# Design review: a minibinder against a PemK/MazF family toxin

The target was a PemK/MazF family toxin from a type II toxin-antitoxin system of Bacilli.

Target sequence: MKVSKGEVFNCVIGENLGHEQCDTRPVVVISSSFINCRTSTILVAPLSTNVVKKTIIKNGREREVLRFSTQVLLRPNEYNFLSAESVVKLDQLKTVSKDRLLAKLGNLDISTIKFLDKKICQYLDIE

Starting minibinder, 68 residues: NLIMRRTSKKIKKLVKDFLESQDPYEEPYWDLWYEILKYLKGSYKAGNISKKVYDKYSKILLKFLDEN

Backbone model:
Amino acid sequence: MKVSKGEVFNCVIGENLGHEQCDTRPVVVISSSFINCRTSTILVAPLSTNVVKKTIIKNGREREVLRFSTQVLLRPNEYNFLSAESVVKLDQLKTVSKDRLLAKLGNLDISTIKFLDKKICQYLDIE
Amino acid sequence: NLIMRRTSKKIKKLVKDFLESQDPYEEPYWDLWYEILKYLKGSYKAGNISKKVYDKYSKILLKFLDEN
């Protein structure tokens, strides 16, 4: 099964011992496409519709931003596989077996993938 | 048309203001950078800007990302 960085799948999460599909949620593939084709496991980040925002003041003006700097907002008008605004939770990276990947929902564009990488580097304190 | 002209002008202003507001001694304001990118992509998908305008400003934003 080929799995590329930036692809979005439904994924079975939280099931370790053969129990049928208890938790399924969208994930985005974070690990490199090169490594993915050579391994049975991949690194993913979950998506959530629980979008939390805060108001900040910058240059004397109010701005609405995501509450958590480790999250990245995806909008349904950008990605038709989303039913609502969603966040990628980059502080919840998880290694999963490829066997936990169900239907492919779509893929992110290259500029969004690059931004996810930048946020991961910031989270890991990598320059 | 009027929507395309207004949208293109707004994108030009957003990108210009972002680039001019960066402090070279501080981390770039990446959340604002990303909001501008999403507005650019959404505007193109909605047909509110041309491919030429989209390509111009996406290249500027990606160059900023690569350099910082």
């Amino acid at each position: 099964m080929k799995v590329s960085k930036g692809e979005v799948f439904n994924c079975v999460i939280g099931e370790n011992l053969g129990h049928e599909q208890c938790d399924t949620r969208p994930v985005v593939v974070i690990s490199s496409s090169f490594i993915n084709c050579r391994t049975s496991t991949i690194l993913v980040a979950p998506l959530s519709t629980n979008v939390v925002k805060k108001t900040i003041i910058k240059n004397g003006r109010e701005r609405e931003v995501l509450r958590f700097s480790t999250q990245v907002l995806l909008r349904p008008n950008e990605y038709n596989f989303l039913s609502a605004e969603s966040v990628v939770k980059l502080d919840q990276l998880k290694t999963v077996s490829k066997d936990r990947l169900l239907a492919k929902l779509g893929n992110l564009d290259i500029s969004t993938i690059k931004f996810l990488d930048k946020k991961i580097c910031q989270y890991l304190d990598i320059e | 048309n009027l929507i395309m002209r207004r949208t293109s002008k707004k994108i030009k202003k957003l990108v210009k203001d972002f680039l001019e507001s960066q402090d070279p001694y501080e981390e770039p304001y990446w959340d604002l950078w990303y909001e501008i990118l999403k507005y650019l992509k959404g505007s193109y998908k909605a047909g509110n800007i041309s491919k030429k305008v989209y390509d111009k400003y996406s290249k500027i934003l990606l160059k900023f990302l690569d350099e910082n």

The site on the target combined a hydrophobic patch around V72 and F115 with basic residues (K58, R63, R75, K114, K118, K119) and an acidic pair (E78, D109). The binder met it mainly through helix 2, with help from the preceding loop and helix 3. All structures and outcomes here were computed, not measured, and came from modelling each complex and scoring its interface.

## 1. L32E+K41R

L32E+K41R was level with the starting design by the score. In binder helix 2, position 32 traded packing against target R63 for a salt bridge to target K58. R41 preserved lysine's salt bridges to target E78 and D109 and its hydrogen bond to T112. The start remained the running best.

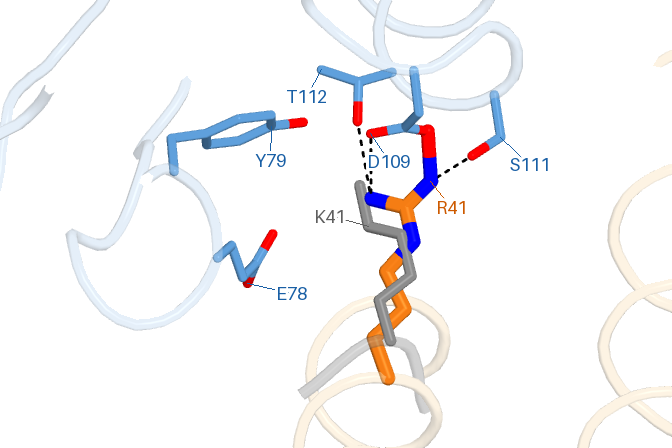
K41R is shown with the old side chain in gray, the new one in orange and target residues, including E78, D109 and T112, in blue. Only one of the repeated predictions is pictured each time, with dashes for its possible hydrogen bonds; the discussion ignores those that don't recur across predictions.

## 2. Y34W+E35W

Y34W+E35W gave a predicted loss. In helix 2, Y34 had rested against target V72 and F115 and hydrogen-bonded to the L73 backbone, while binder E35 had paired with target R75. The variant could not be placed reliably, so crowding by two tryptophans was only a possible explanation.

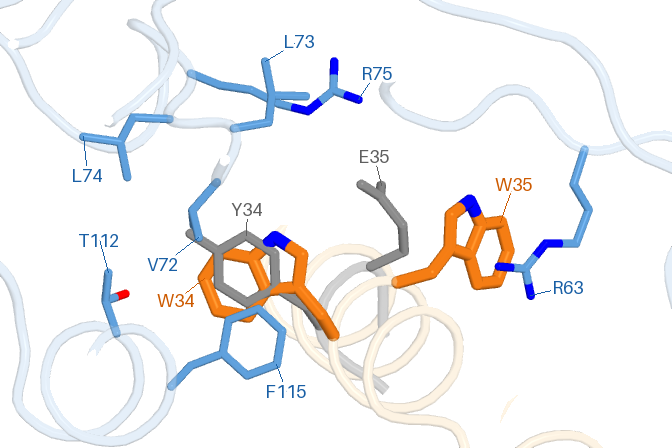
Y34W+E35W is shown with target V72, L73, R75 and F115.

## 3. Y34R+E35D

Y34R+E35D left predicted binding about unchanged and was not kept. R34 retained contact with target F115 and the hydrogen bond to the L73 backbone, and D35 still paired with target R75. A new salt bridge from binder E26 to target K58 may have offset the lost links from binder D31 and K41 to target K119 and T112, respectively.

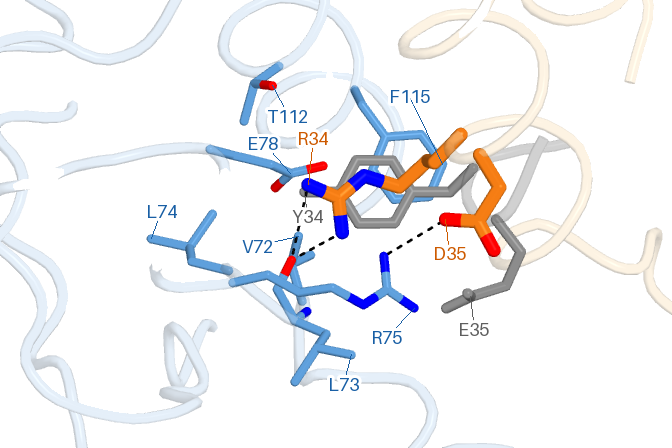
Y34R+E35D is shown with target L73, R75 and F115.

## 4. K38Q

K38Q was predicted to boost binding greatly. K38, in helix 2, had touched target E78 but held its positive charge close to target R75. The neutral glutamine kept that packing and hydrogen-bonded to target E78 and the L73 backbone, while binder E35 switched its salt bridge from target R75 to R63. Relief of repulsion and the added hydrogen bonds probably both helped. This variant became the running best.

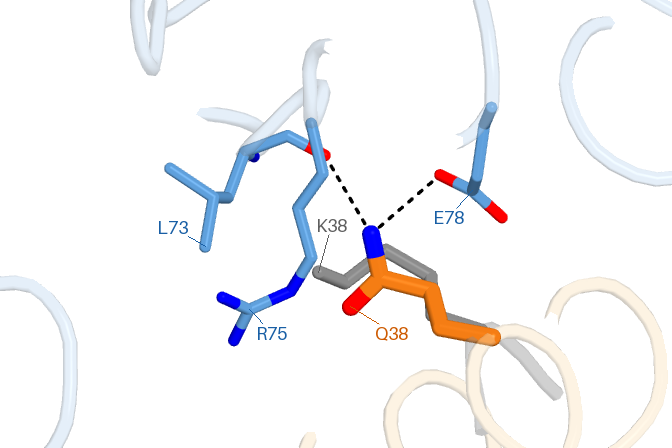
K38Q is shown with target L73, R75 and E78.

## 5. Y34I

With Y34I, the modelled interaction got weaker. Isoleucine still touched target F115 but lost tyrosine's contact with V72 and hydrogen bond to the L73 backbone, probably because it is shorter and has no polar tip. Binder D31 also lost its salt bridge to target K119.

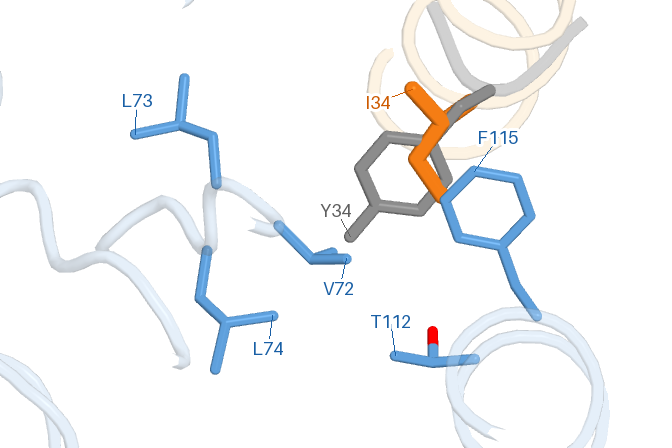
Y34I is shown with target V72, L73 and F115.

## 6. D31R

The D31R variant was expected to be a far weaker binder. D31, in helix 2, had formed a salt bridge with target K119. No dependable pose emerged for the variant, but reversing the charge beside a lysine plausibly turned attraction into repulsion.

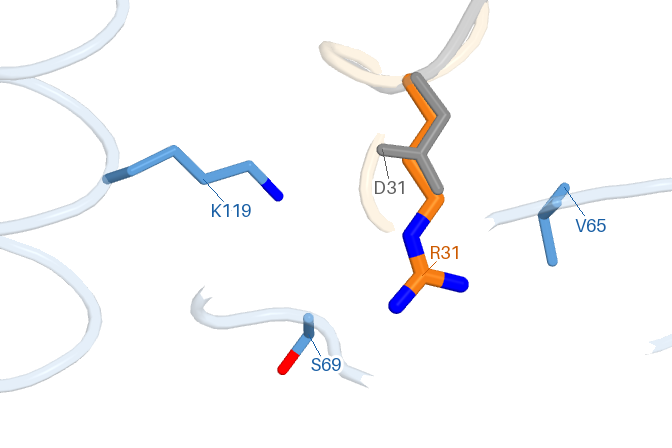
D31R, laid onto the earlier design's pose, is shown with target V65, S69 and K119.

## 7. K41E

K41E produced a large predicted loss. K41 had bridged target E78 and D109 and hydrogen-bonded to Y79 and T112. The variant's placement was uncertain, though a glutamate would likely be repelled by both acidic residues.

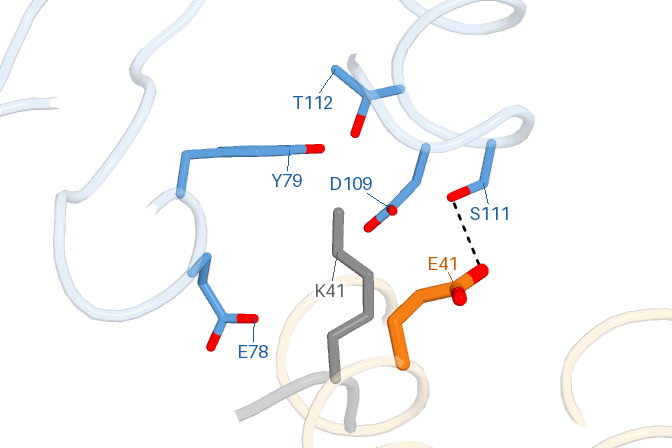
K41E is shown with target E78, Y79, D109 and T112.

## 8. Y29D

Y29D made the modelled interaction much stronger. In the loop before helix 2, Y29 had lain against target K58 and R63 and hydrogen-bonded to the latter. Aspartate formed salt bridges with both, apparently a better match for this basic patch.

Elsewhere, binder E27 gained a hydrogen bond to target Q122, and binder K45 gained bonds to target N80 and the P76 backbone. Binder D31 and E35 lost their salt bridges. Y29D joined K38Q in the running best.

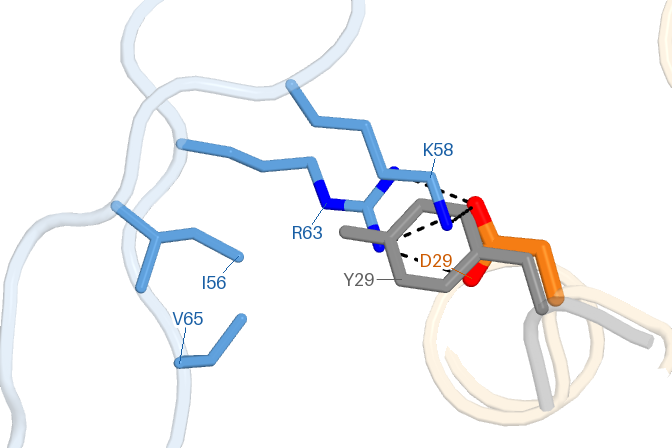
Y29D is shown with target K58 and R63.

## 9. W30Y+S58L

W30Y+S58L was superior by the score. In helix 2, Y30 kept tryptophan's packing against target K118 and also reached Q122. In helix 3, L58 grazed target S111, where serine had made no lasting contact. The salt bridge from binder D31 to target K119 returned, and contacts shifted around binder K45 and L65. Neither change was tested alone, so the credit could not be assigned. Both were carried forward.

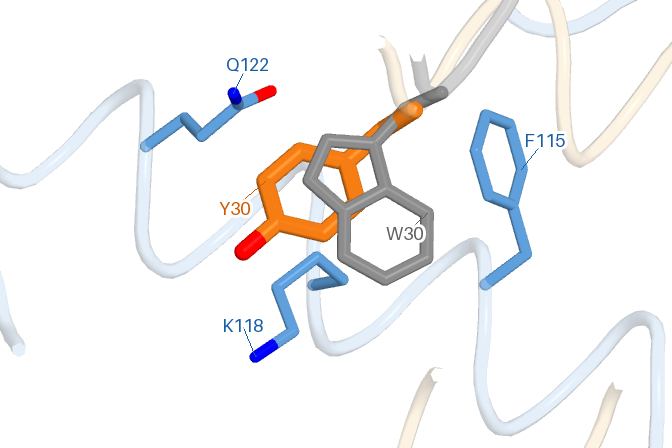
W30Y is shown with target F115, K118 and Q122.

## 10. K41F+K45T

K41F+K45T was predicted to diminish binding sharply. F41 lay against target E78, Y79 and D109 but could make none of lysine's salt bridges or hydrogen bonds. Further along helix 2, T45 kept the hydrogen bond to the target N77 backbone but lost the packing there and the bond to N80. Removing positive charge near the acidic pair probably mattered, although either change could have contributed.

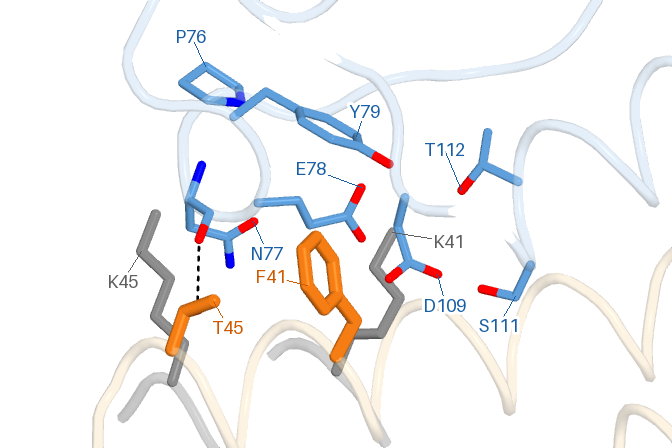
K41F+K45T is shown with target N77, E78, Y79 and D109.

## 11. N68Y

N68Y was inferior to the running best by the score. N68, the binder's last residue, had hydrogen-bonded through its backbone to target K118, whereas tyrosine only brushed that residue. The larger side chain may have shifted the chain end.

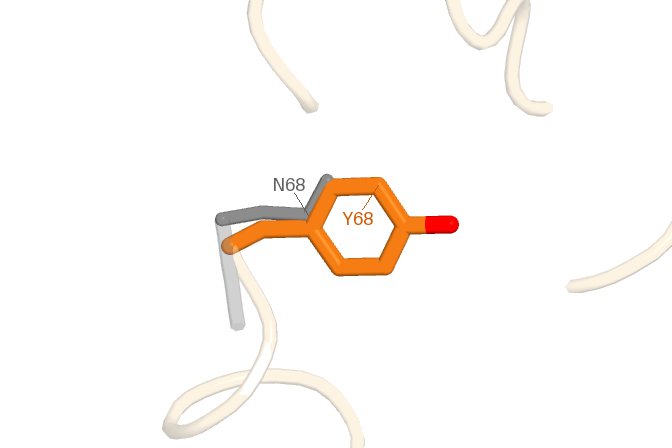
N68Y is shown with no target residue near enough to draw.

## 12. D31E

D31E made no appreciable difference to predicted binding and was not adopted. Glutamate maintained the salt bridge to target K119, suggesting that this position tolerated extra length when the negative charge stayed.

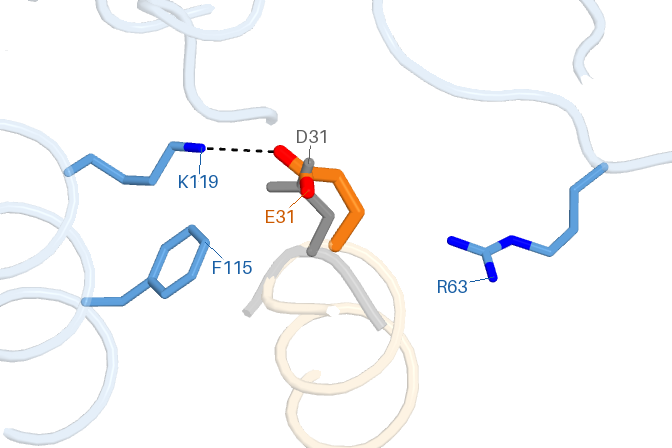
D31E is shown with target R63, F115 and K119.

## 13. K41Y

The K41Y variant was expected to be a weaker binder. Like phenylalanine, tyrosine contacted target E78, Y79 and D109 without replacing lysine's polar bonds. Binder K45 also lost its hold on target N77. Aromatic packing appeared to be a poor substitute for charge pairing here.

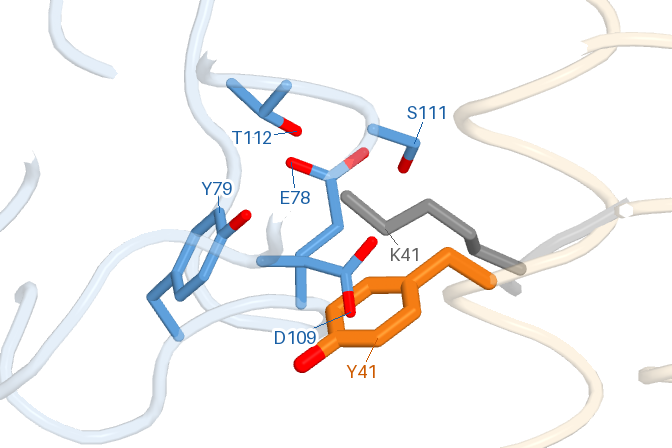
K41Y is shown with target E78, Y79 and D109.

## 14. N68W

N68W brought a predicted loss. The backbone hydrogen bond to target K118 disappeared, and tryptophan found no stable contact in its place. As with tyrosine, a bulky ring seemed ill suited to the binder's terminus.

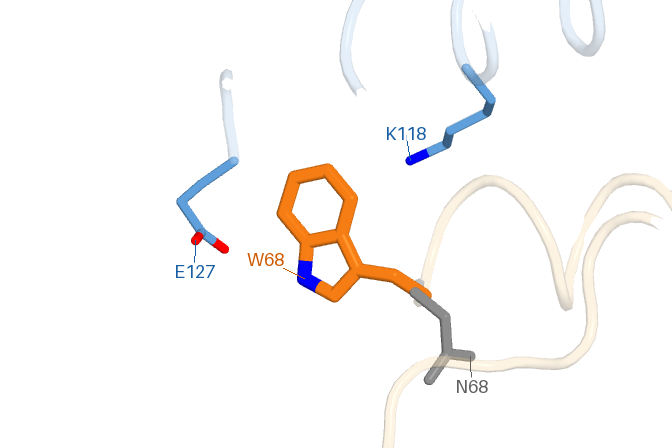
N68W is shown with target K118 and E127.

## 15. L32Y+K41R

With L32Y+K41R, the modelled interaction weakened. Y32 packed against target R63, which leucine had only skimmed. R41 kept the salt bridges to the acidic pair but exchanged a hydrogen bond to target Y79 for one to S111, and binder K45 lost its contacts with target N77. K41R had been part of a neutral pair in variant 1, and the contacts did not settle which change was responsible here.

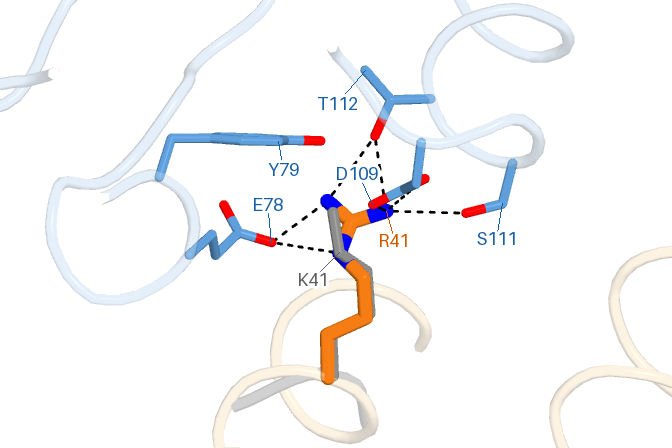
K41R is shown with target E78, Y79, D109, S111 and T112.

## 16. E27L+Y34F

E27L+Y34F was predicted to diminish binding. In the binder loop, L27 gave up glutamate's hydrogen bond to target Q122. F34 packed against target V72, T112 and F115 but lacked the hydroxyl needed to bond to the L73 backbone. Either missing hydrogen bond could have accounted for the loss.

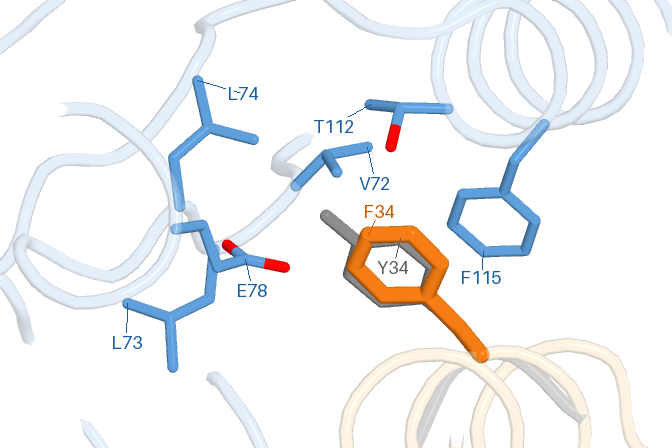
Y34F is shown with target V72, L73, T112 and F115.

## The best design

Variant 9, carrying Y29D+W30Y+K38Q+S58L, ranked best overall. It was far superior to the start by the score, and its interface was predicted with confidence.

Final sequence: NLIMRRTSKKIKKLVKDFLESQDPYEEPDYDLWYEILQYLKGSYKAGNISKKVYDKYLKILLKFLDEN

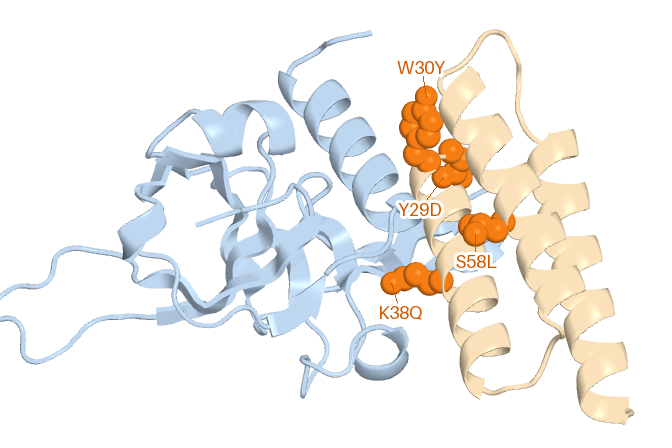
The final complex is shown with the target in pale blue, the binder in pale orange and side chains that differ from the start as orange spheres.

## What this target wants from a binder

The predictions favored a hydrophobic center surrounded by matched charges. Binder W33 and Y34 covered target F115, while binder L37, L62 and L65 lay along target S111, K114 and K118. Position 34 appeared to need both packing and a hydrogen bond to the target L73 backbone. Tyrosine supplied these, as did arginine in a paired change.

Toward the target's basic residues, the models preferred aspartate at binder position 29, either acidic residue at 31 and neutral glutamine at 38. Toward target E78 and D109, they preferred a positive charge at binder position 41, with lysine better supported than arginine. Binder E27, K45 and N68 added peripheral hydrogen bonds, and Y30 and L58 were favored as a pair.

The predictions argued most strongly against reversing the charge at binder position 31 or 41, or replacing both K41 and K45 as in variant 10. They also disfavored lysine at 38, isoleucine at 34, paired tryptophans at 34 and 35, and aromatic rings at 41 or 68.